# Substitutions at the interface of a minibinder with a DUF3168 protein

A loop phenylalanine, offering an aromatic ring beside a stretch of β-strands, was the most distinctive residue of the site studied here. The target was a DUF3168 domain-containing protein from Hyphomicrobiales, and its partner was a 73-residue helical minibinder.

Target sequence: MALKLVVDAVEARLAAYWNGRTDIYGLNEPLEGDPPKDAQGKPKPFLQVTFPVANSRQLTIGAPGDNWWREEGAIRIEINMRRASGTAEGLTWADELAALFRGKEFGGVQTFAPSSPVQDPNNDAGNYYVLSFAIPYQADIRG

Starting binder sequence: DAEFNRLFLRALRAIFRGSRYRRDRGGREFRDAIRELERLEREAERAVRRDPNSVDLRILLGLIRGALRELRQ

Predicted starting complex, target first:
């Protein structure tokens, strides 16, 4: 599981950029139960953020509690579009979100090149077209 | 999913190593990172063939391929 510093920084950056365009679910506010619906009961688009891989290692050999540690991992962005909306908007959102995280430094997190989006084959639950991609990251902490 | 986590961590380390030494493309560190990514690409391709519905493995393979494309520029 990723460090809280990383989760907070990533989810804050995403939320600030997205500015309420859709619901965003992450570790701080997870999706629990059924996907969101609008006032007419139709599926709403949403984003999900996960951290499928995270590991920390010691960088320095100093006094106990006085070392630099590096967390290395990946941010996974899941774009959930209504199936009826088609794929063009989802690909545009993937490009935007990849650009938001491509080679950036924010909140103590350094990000690298995002993968190209892939379609989730399980997104055929009837309601969503789902694209996912990942972004490598590093974060250094003292401890 | 221990195999996935180990492959992903190896891929991340190779990506970070290649990125760190990107400006020294003739150097050993950069070349070793590229070779490791090439090995990992083959391992990930095999893993995807064994479980073609795994979104995680397909993302991993795409990440490795994207990194190779970018680092080889």
């Amino acid at each position: 599981m990723a460090l809280k510093l990383v989760v907070d920084a990533v989810e804050a950056r995403l939320a600030a950029y997205w500015n309420g365009r859709t619901d965003i679910y992450g570790l701080n506010e997870p999706l629990e139960g059924d996907p969101p619906k609008d006032a007419q009961g139709k599926p709403k688009p949403f984003l999900q953020v996960t951290f499928p891989v995270a590991n920390s290692r010691q960088l320095t050999i100093g006094a106990p509690g006085d070392n630099w540690w590096r967390e290395e991992g990946a941010i996974r962005i899941e774009i959930n579009m209504r199936r009826a909306s088609g794929t063009a908007e989802g690909l545009t959102w993937a490009d935007e979100l990849a650009a938001l995280f491509r080679g950036k430094e924010f909140g103590g997190v350094q990000t690298f090149a995002p993968s190209s989006p892939v379609q989730d084959p399980n997104n055929d639950a009837g309601n969503y077209y789902v694209l996912s991609f990942a972004i490598p990251y590093q974060a250094d902490i003292r401890g | 999913d221990a195999e996935f986590n180990r492959l992903f961590l190896r891929a991340l380390r190779a990506i970070f190593r290649g990125s760190r030494y990107r400006r020294d493309r003739g150097g050993r560190e950069f070349r070793d990172a590229i070779r490791e990514l090439e090995r990992l690409e083959r391992e990930a391709e095999r893993a995807v063939r064994r479980d073609p519905n795994s979104v995680d493995l397909r993302i991993l393979l795409g990440l490795i391929r994207g990194a190779l494309r970018e680092l080889r520029q």

Every structure and binding outcome described here came from computation, not from experiment.

At the start, binder helix 1 laid Phe8, Leu9 and Leu12 along the target's strands, while Phe16 and Ser19 met that loop residue, target Phe112. Helix 3 contributed nonpolar contacts through Val55, Ile59 and Leu63, and polar ones through Asp56 and Arg58. Each mutant was compared with the parent sequence, the best design up to that point, and replaced it only if predicted binding improved.

## Phenylalanine 16 to histidine, serine 19 to tyrosine

With His16 and Tyr19, predicted binding was greatly reduced. Phe16 had rested against target Glu72, Phe112, Pro136, Tyr137 and Gln138. Histidine hydrogen-bonded to Glu72 and the Tyr137 backbone but left Pro136 and Gln138, possibly a poor exchange for nonpolar packing. Tyr19, like serine, met target Phe112.

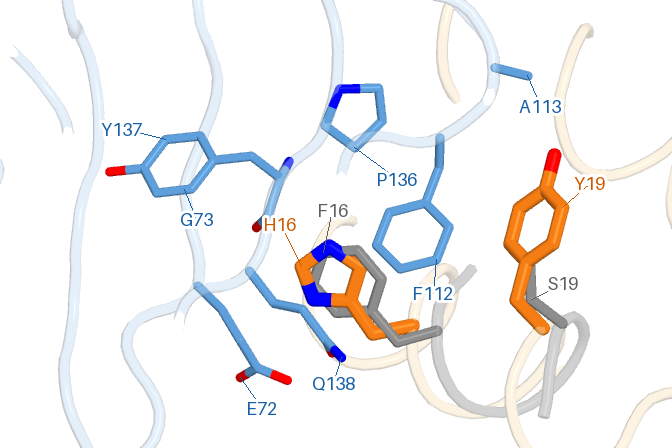
Phenylalanine 16 to histidine and serine 19 to tyrosine (old side chains gray, new orange) near target Glu72, Phe112 and Tyr137 (blue). Only one of the repeated predictions is pictured each time, with dashes for its possible hydrogen bonds; the text counts only contacts that most of the models share.

## Arginine 13 to tyrosine, leucine 63 to tyrosine

Introducing both tyrosines sharply reduced predicted binding. Arg13 had only grazed the target, whereas Leu63 had lain against target Ser115 and Pro136. The mutant could not be placed reliably, so its contacts offered no explanation.

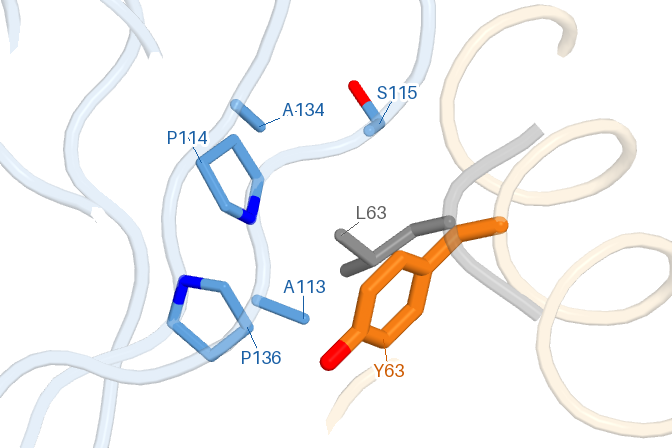
Leucine 63 to tyrosine, with target Ser115 and Pro136.

## Leucine 9 to glutamate, leucine 63 to methionine

Glu9 and Met63 left predicted binding essentially unchanged. Glutamate traded packing against target Val53 and Asn55 for a hydrogen bond to Asn55, while the flexible, nonpolar methionine kept target Pro136 but lost Ser115. Neither was retained.

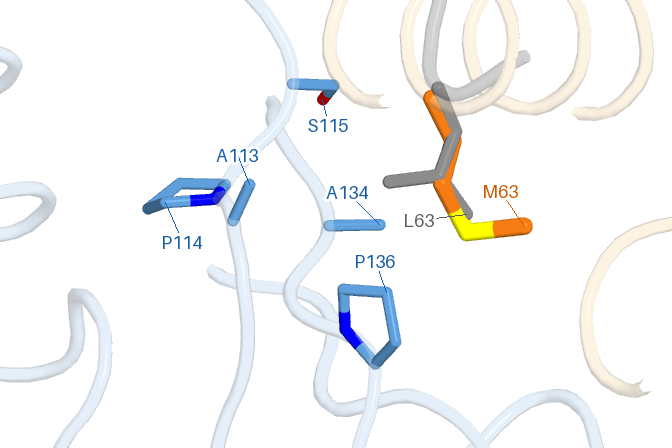
Leucine 63 to methionine, beside target Ser115 and Pro136.

## Isoleucine 59 to valine, glycine 62 to alanine

In the mutant carrying Val59 and Ala62, predicted binding was greatly improved. The shorter valine kept target Val118, Ser132 and Ala134, released Arg76 and gained Phe133. Ala62 lightly touched target Ser115, Ser116 and Val118, where glycine had brushed only Ser115. Valine may have seated the helix better, and alanine may have stabilized it, but their effects were not separated. Both entered the parent sequence.

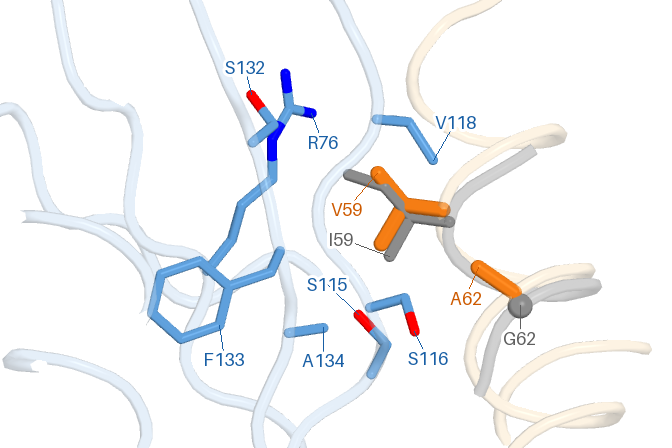
Isoleucine 59 to valine and glycine 62 to alanine, with target Arg76, Val118 and Phe133.

## Serine 19 to phenylalanine, arginine 58 to tyrosine

Phe19 together with Tyr58 reduced predicted binding. Phe19 lost serine's contact with target Phe112 and found no stable partner. Tyr58 leaned on target Val118 and Pro121 but gave up arginine's hydrogen bond to the Gln119 backbone, which the added packing may not have repaid.

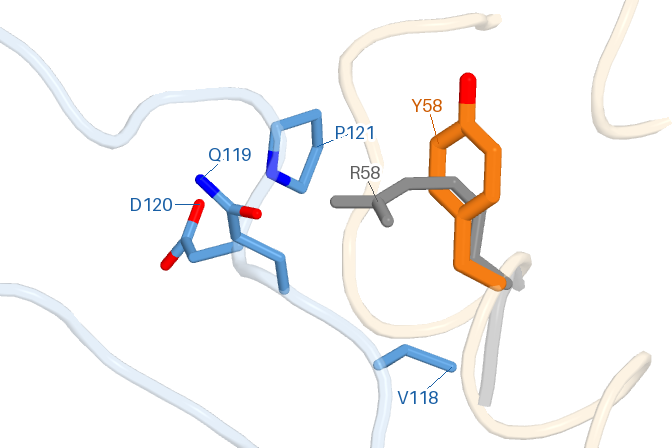
Arginine 58 to tyrosine, near target Val118, Gln119 and Pro121.

## Phenylalanine 16 to tyrosine, arginine 58 to proline

Tyr16 and Pro58 brought a large reduction in predicted binding. Tyrosine hydrogen-bonded to the target backbone at Gly73 and Tyr137 but lost Gln138. Proline forfeited the bond to target Gln119 and, lacking an amide hydrogen, may have disturbed helix 3. A new backbone hydrogen bond from binder Asn53 to target Asn122 did not compensate.

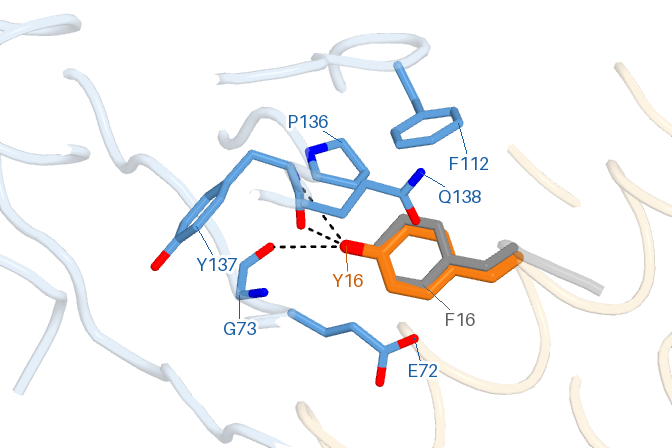
Phenylalanine 16 to tyrosine, with target Gly73, Phe112 and Tyr137.

## Aspartate 1 to serine, glycine 66 to alanine

With Ser1 and Ala66, predicted binding improved. Position 1 had no lasting target contact before or after, but Ala66, unlike glycine, grazed target Pro114 and Ser115. Binder Ile15, Leu63 and Glu70 also gained contacts with target Pro136, Ala134 and Ala113, respectively. Alanine's preference for helices may have contributed, although it was not tested alone. Both substitutions were carried forward.

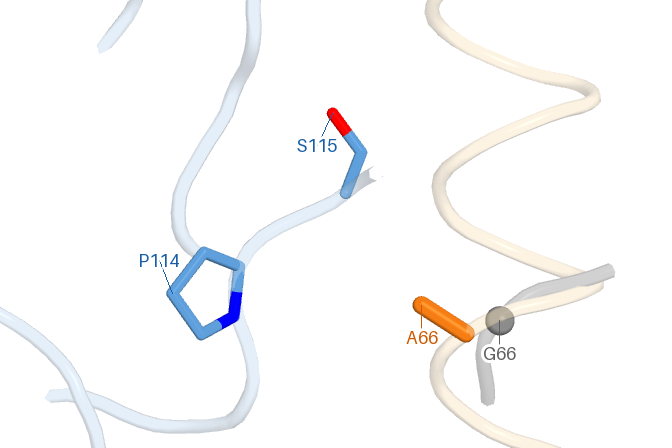
Glycine 66 to alanine, beside target Pro114 and Ser115.

## Aspartate 56 to glutamate, leucine 63 to isoleucine

The combination of Glu56 and Ile63 strongly reduced predicted binding. Glutamate, longer by one methylene, lost aspartate's salt bridge to target Arg76, suggesting that reach mattered as well as charge. Ile63 kept leucine's partners, though binder Val59 lost target Phe133.

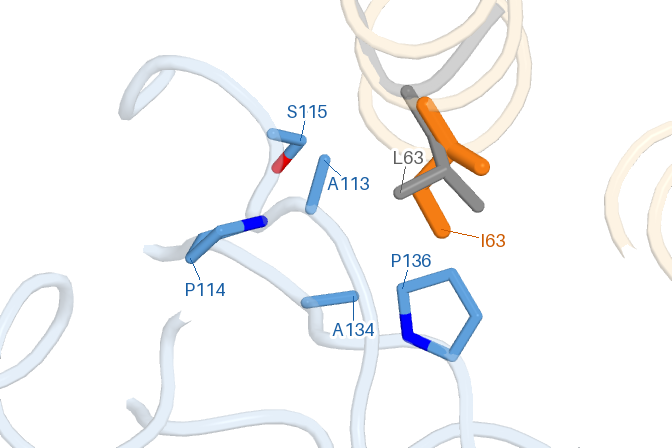
Leucine 63 to isoleucine, with target Ser115, Ala134 and Pro136.

## Valine 55 to histidine, arginine 58 to lysine

When His55 accompanied Lys58, predicted binding was reduced. Histidine kept valine's contacts with target Asp120 and Pro121, added Val118 and hydrogen-bonded to Ser132, perhaps displacing binder Val59 from that serine. Lysine, without arginine's guanidinium group, lost the bond to target Gln119 and scarcely reached Val118.

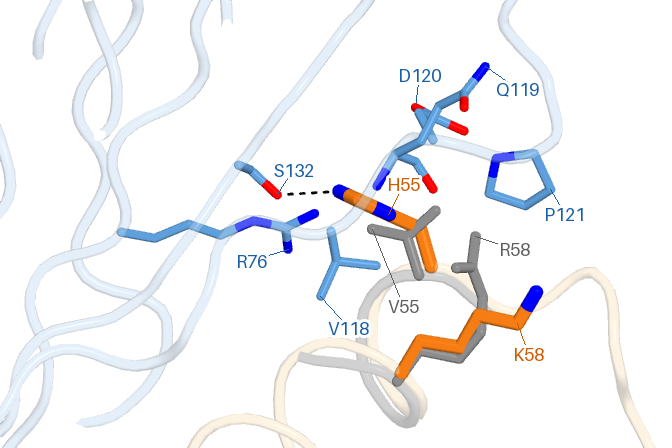
Valine 55 to histidine and arginine 58 to lysine, near target Gln119, Asp120 and Ser132.

## Isoleucine 15 to valine, alanine 62 to leucine

Val15 and Leu62 greatly reduced predicted binding. Shortening residue 15 weakened its contact with target Pro136. Leu62 pressed against target Ser116 and Val118, which alanine had only skimmed, while binder Leu63 lost target Ser115, as though the added bulk had lifted the helix.

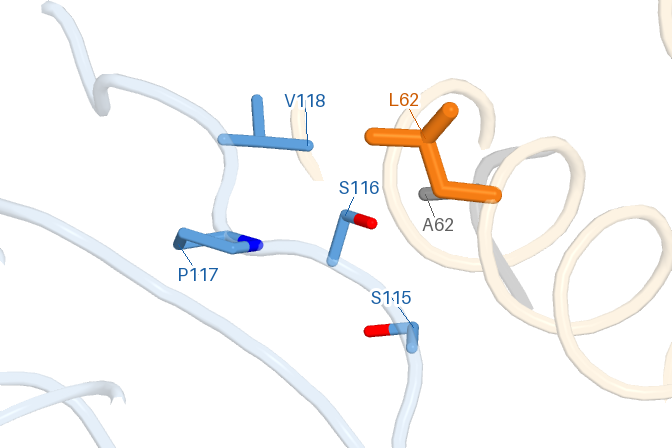
Alanine 62 to leucine, with target Ser116 and Val118.

## Arginine 58 to phenylalanine, leucine 63 to glutamine

For the Phe58 and Gln63 mutant, predicted binding was reduced. Phenylalanine retained target Val118, but its ring could not hydrogen-bond to Gln119. Glutamine bonded to the backbone of target Ala113 and left Ala134. Binder Ala66 settled onto target Ser115 while binder Val59 lost target Ser132 and Phe133, suggesting a shifted helix.

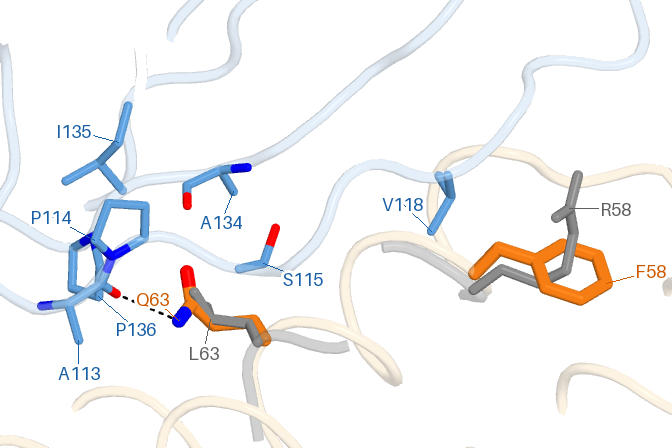
Arginine 58 to phenylalanine and leucine 63 to glutamine, with target Ala113, Val118 and Pro136.

## Phenylalanine 16 to leucine, valine 55 to lysine

Leu16 with Lys55 reduced predicted binding severely. Of phenylalanine's target partners, leucine held only Glu72 and Phe112. Lysine formed salt bridges with target Glu78 and Asp120 but left Pro121. Binder Arg20 also approached target Arg57 and Arg70, a possible source of repulsion.

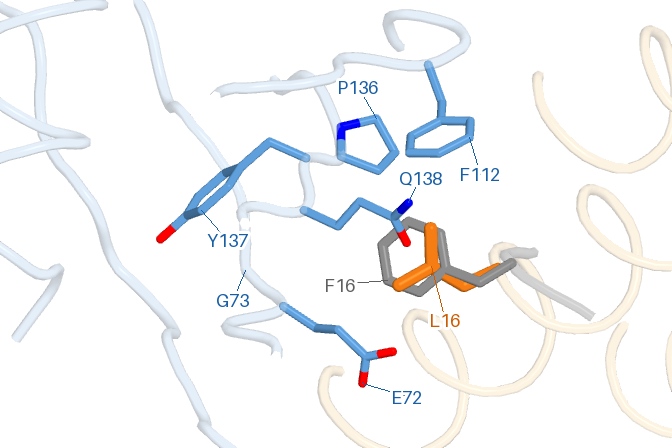
Phenylalanine 16 to leucine, near target Glu72 and Phe112.

## Aspartate 51 to alanine, leucine 63 to methionine

With Ala51 and Met63, predicted binding was about the same, and the parent sequence stood. Binder position 51, in a loop, made no persistent target contact in either form. Methionine kept target Pro136 without Ser115 or Ala134, and again appeared tolerated.

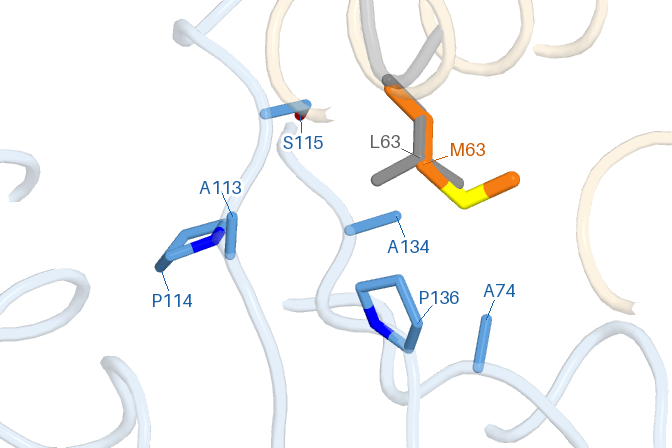
Leucine 63 to methionine, with target Ala134 and Pro136.

## Valine 59 to tyrosine, arginine 69 to serine

Tyr59 and Ser69 caused a steep reduction in predicted binding. Tyrosine reached target Arg76 but lost Ser132 and Phe133. Binder Ile15 and Leu63 also parted from target Pro136 and Ala134, respectively, so the ring may have wedged the surfaces apart. Ser69 dropped arginine's faint contact with target Ser116.

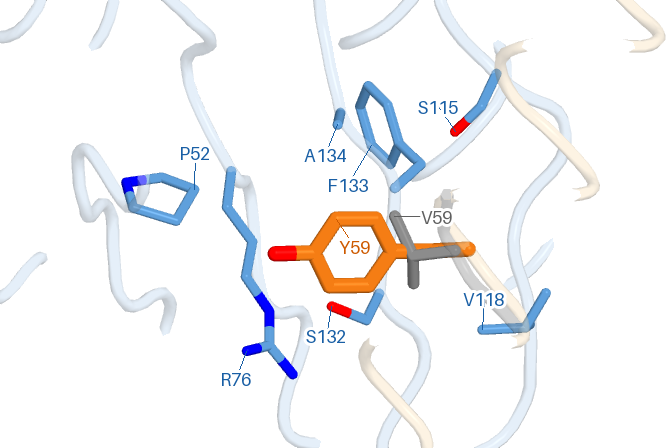
Valine 59 to tyrosine, among target Arg76, Ser132 and Phe133.

## Phenylalanine 16 to tryptophan, leucine 63 to alanine

Pairing Trp16 with Ala63 greatly reduced predicted binding. Tryptophan abandoned phenylalanine's packing to lie against target Arg70 and hydrogen-bond to Gln138. Alanine, presumably too short, lost target Ala134 and Pro136. New contacts from binder Phe4, Leu9 and Leu12 did not offset these losses.

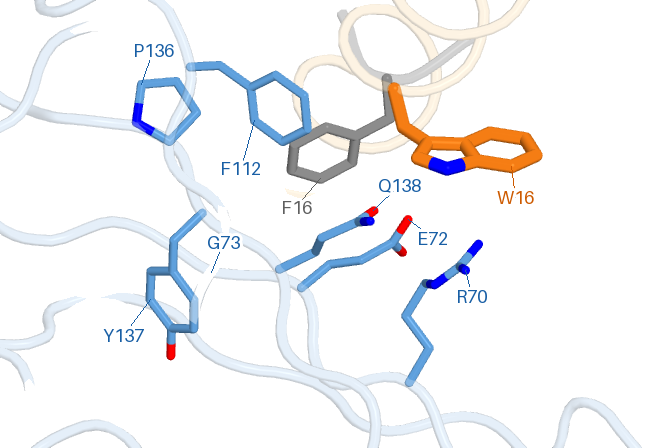
Phenylalanine 16 to tryptophan, with target Arg70, Phe112 and Gln138.

## Arginine 13 to serine, phenylalanine 16 to isoleucine

Ser13 and Ile16 left predicted binding effectively unchanged and were not kept. Serine, like arginine, brushed target Glu72. Isoleucine held target Glu72, Phe112 and Gln138 but not Pro136 or Tyr137. Added packing of binder Leu9 against target Ala54 and Asn55, and of binder Leu12 against target Ala74, may have compensated.

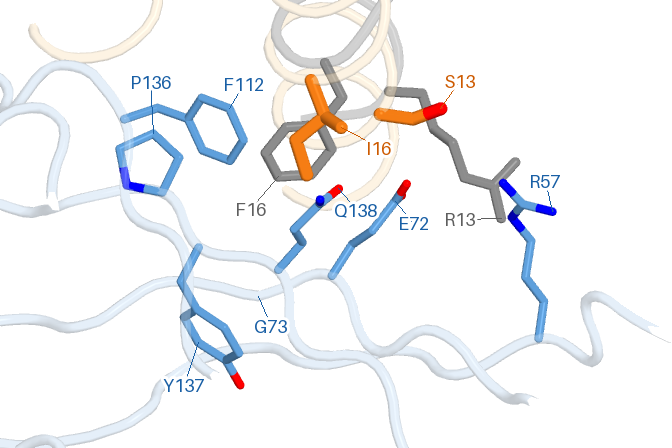
Arginine 13 to serine and phenylalanine 16 to isoleucine, near target Glu72, Phe112 and Gln138.

## Phenylalanine 16 to histidine, valine 59 to leucine

With His16 and Leu59, predicted binding was reduced. Histidine kept only target Glu72 and Gln138, while binder Ile15 took up contact with target Phe112. Leucine exchanged target Ser132 for Arg76, which isoleucine and tyrosine had also touched, suggesting that larger residues crowded that arginine.

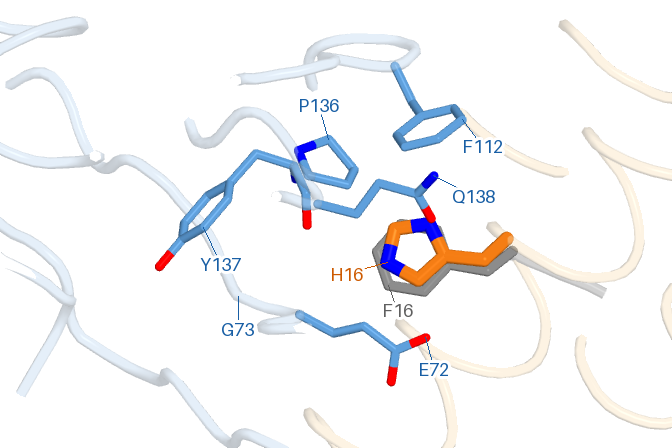
Phenylalanine 16 to histidine, beside target Glu72 and Gln138.

## Phenylalanine 8 to asparagine, leucine 63 to isoleucine

Asn8 and Ile63 sharply reduced predicted binding. The small, polar asparagine kept target Val53 but lost Ala74, and isoleucine lost target Pro136. Although binder Phe4 gained target Val53, binder Ile15 and Val59 also shed contacts, consistent with loosening along both helices.

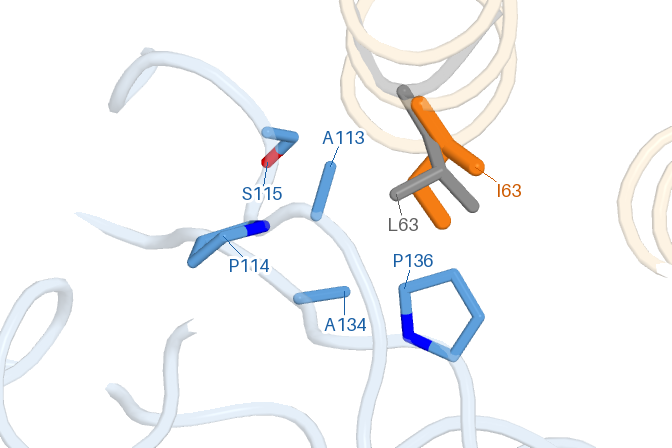
Leucine 63 to isoleucine, near target Ala134 and Pro136.

## The resulting design and the preferences of the site

The best design combined aspartate 1 to serine, isoleucine 59 to valine, glycine 62 to alanine and glycine 66 to alanine. Its predicted binding was greatly improved over the start, and its interface was modelled with confidence.

Final binder sequence: SAEFNRLFLRALRAIFRGSRYRRDRGGREFRDAIRELERLEREAERAVRRDPNSVDLRVLLALIRAALRELRQ

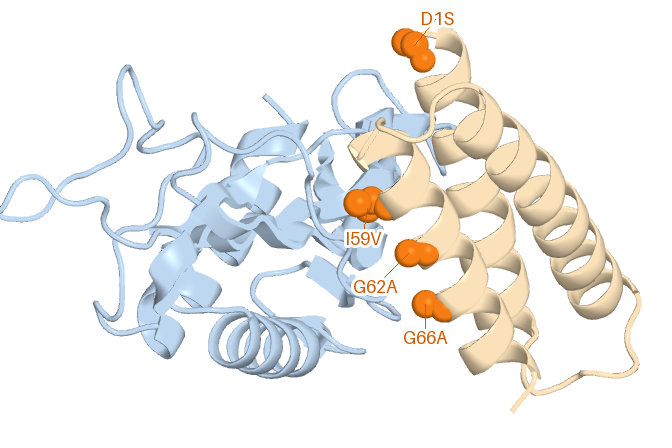
The final complex, with the target pale blue, the binder pale orange and the side chains that differ from the start as orange spheres.

Because substitutions came in pairs, preferences at single positions remained inferences. On binder helix 1, the predictions favored a nonpolar face of Phe8, Leu12, Ile15 and Phe16, with glutamate tolerated in place of Leu9. Position 16 suited phenylalanine or isoleucine, the only residues tried that packed against both target Phe112 and Gln138.

On helix 3, they favored Val55 against target Asp120 and Pro121, Asp56 paired with target Arg76, and Arg58 bonded to the backbone of target Gln119. They also favored compact Val59, alanine over glycine at 62 and 66, and leucine or methionine at 63. The changes to avoid, by these predictions, were bulk at 59 or 62, replacement of Asp56 or Arg58, and new polar bonds bought at the cost of packing at 16 or 63.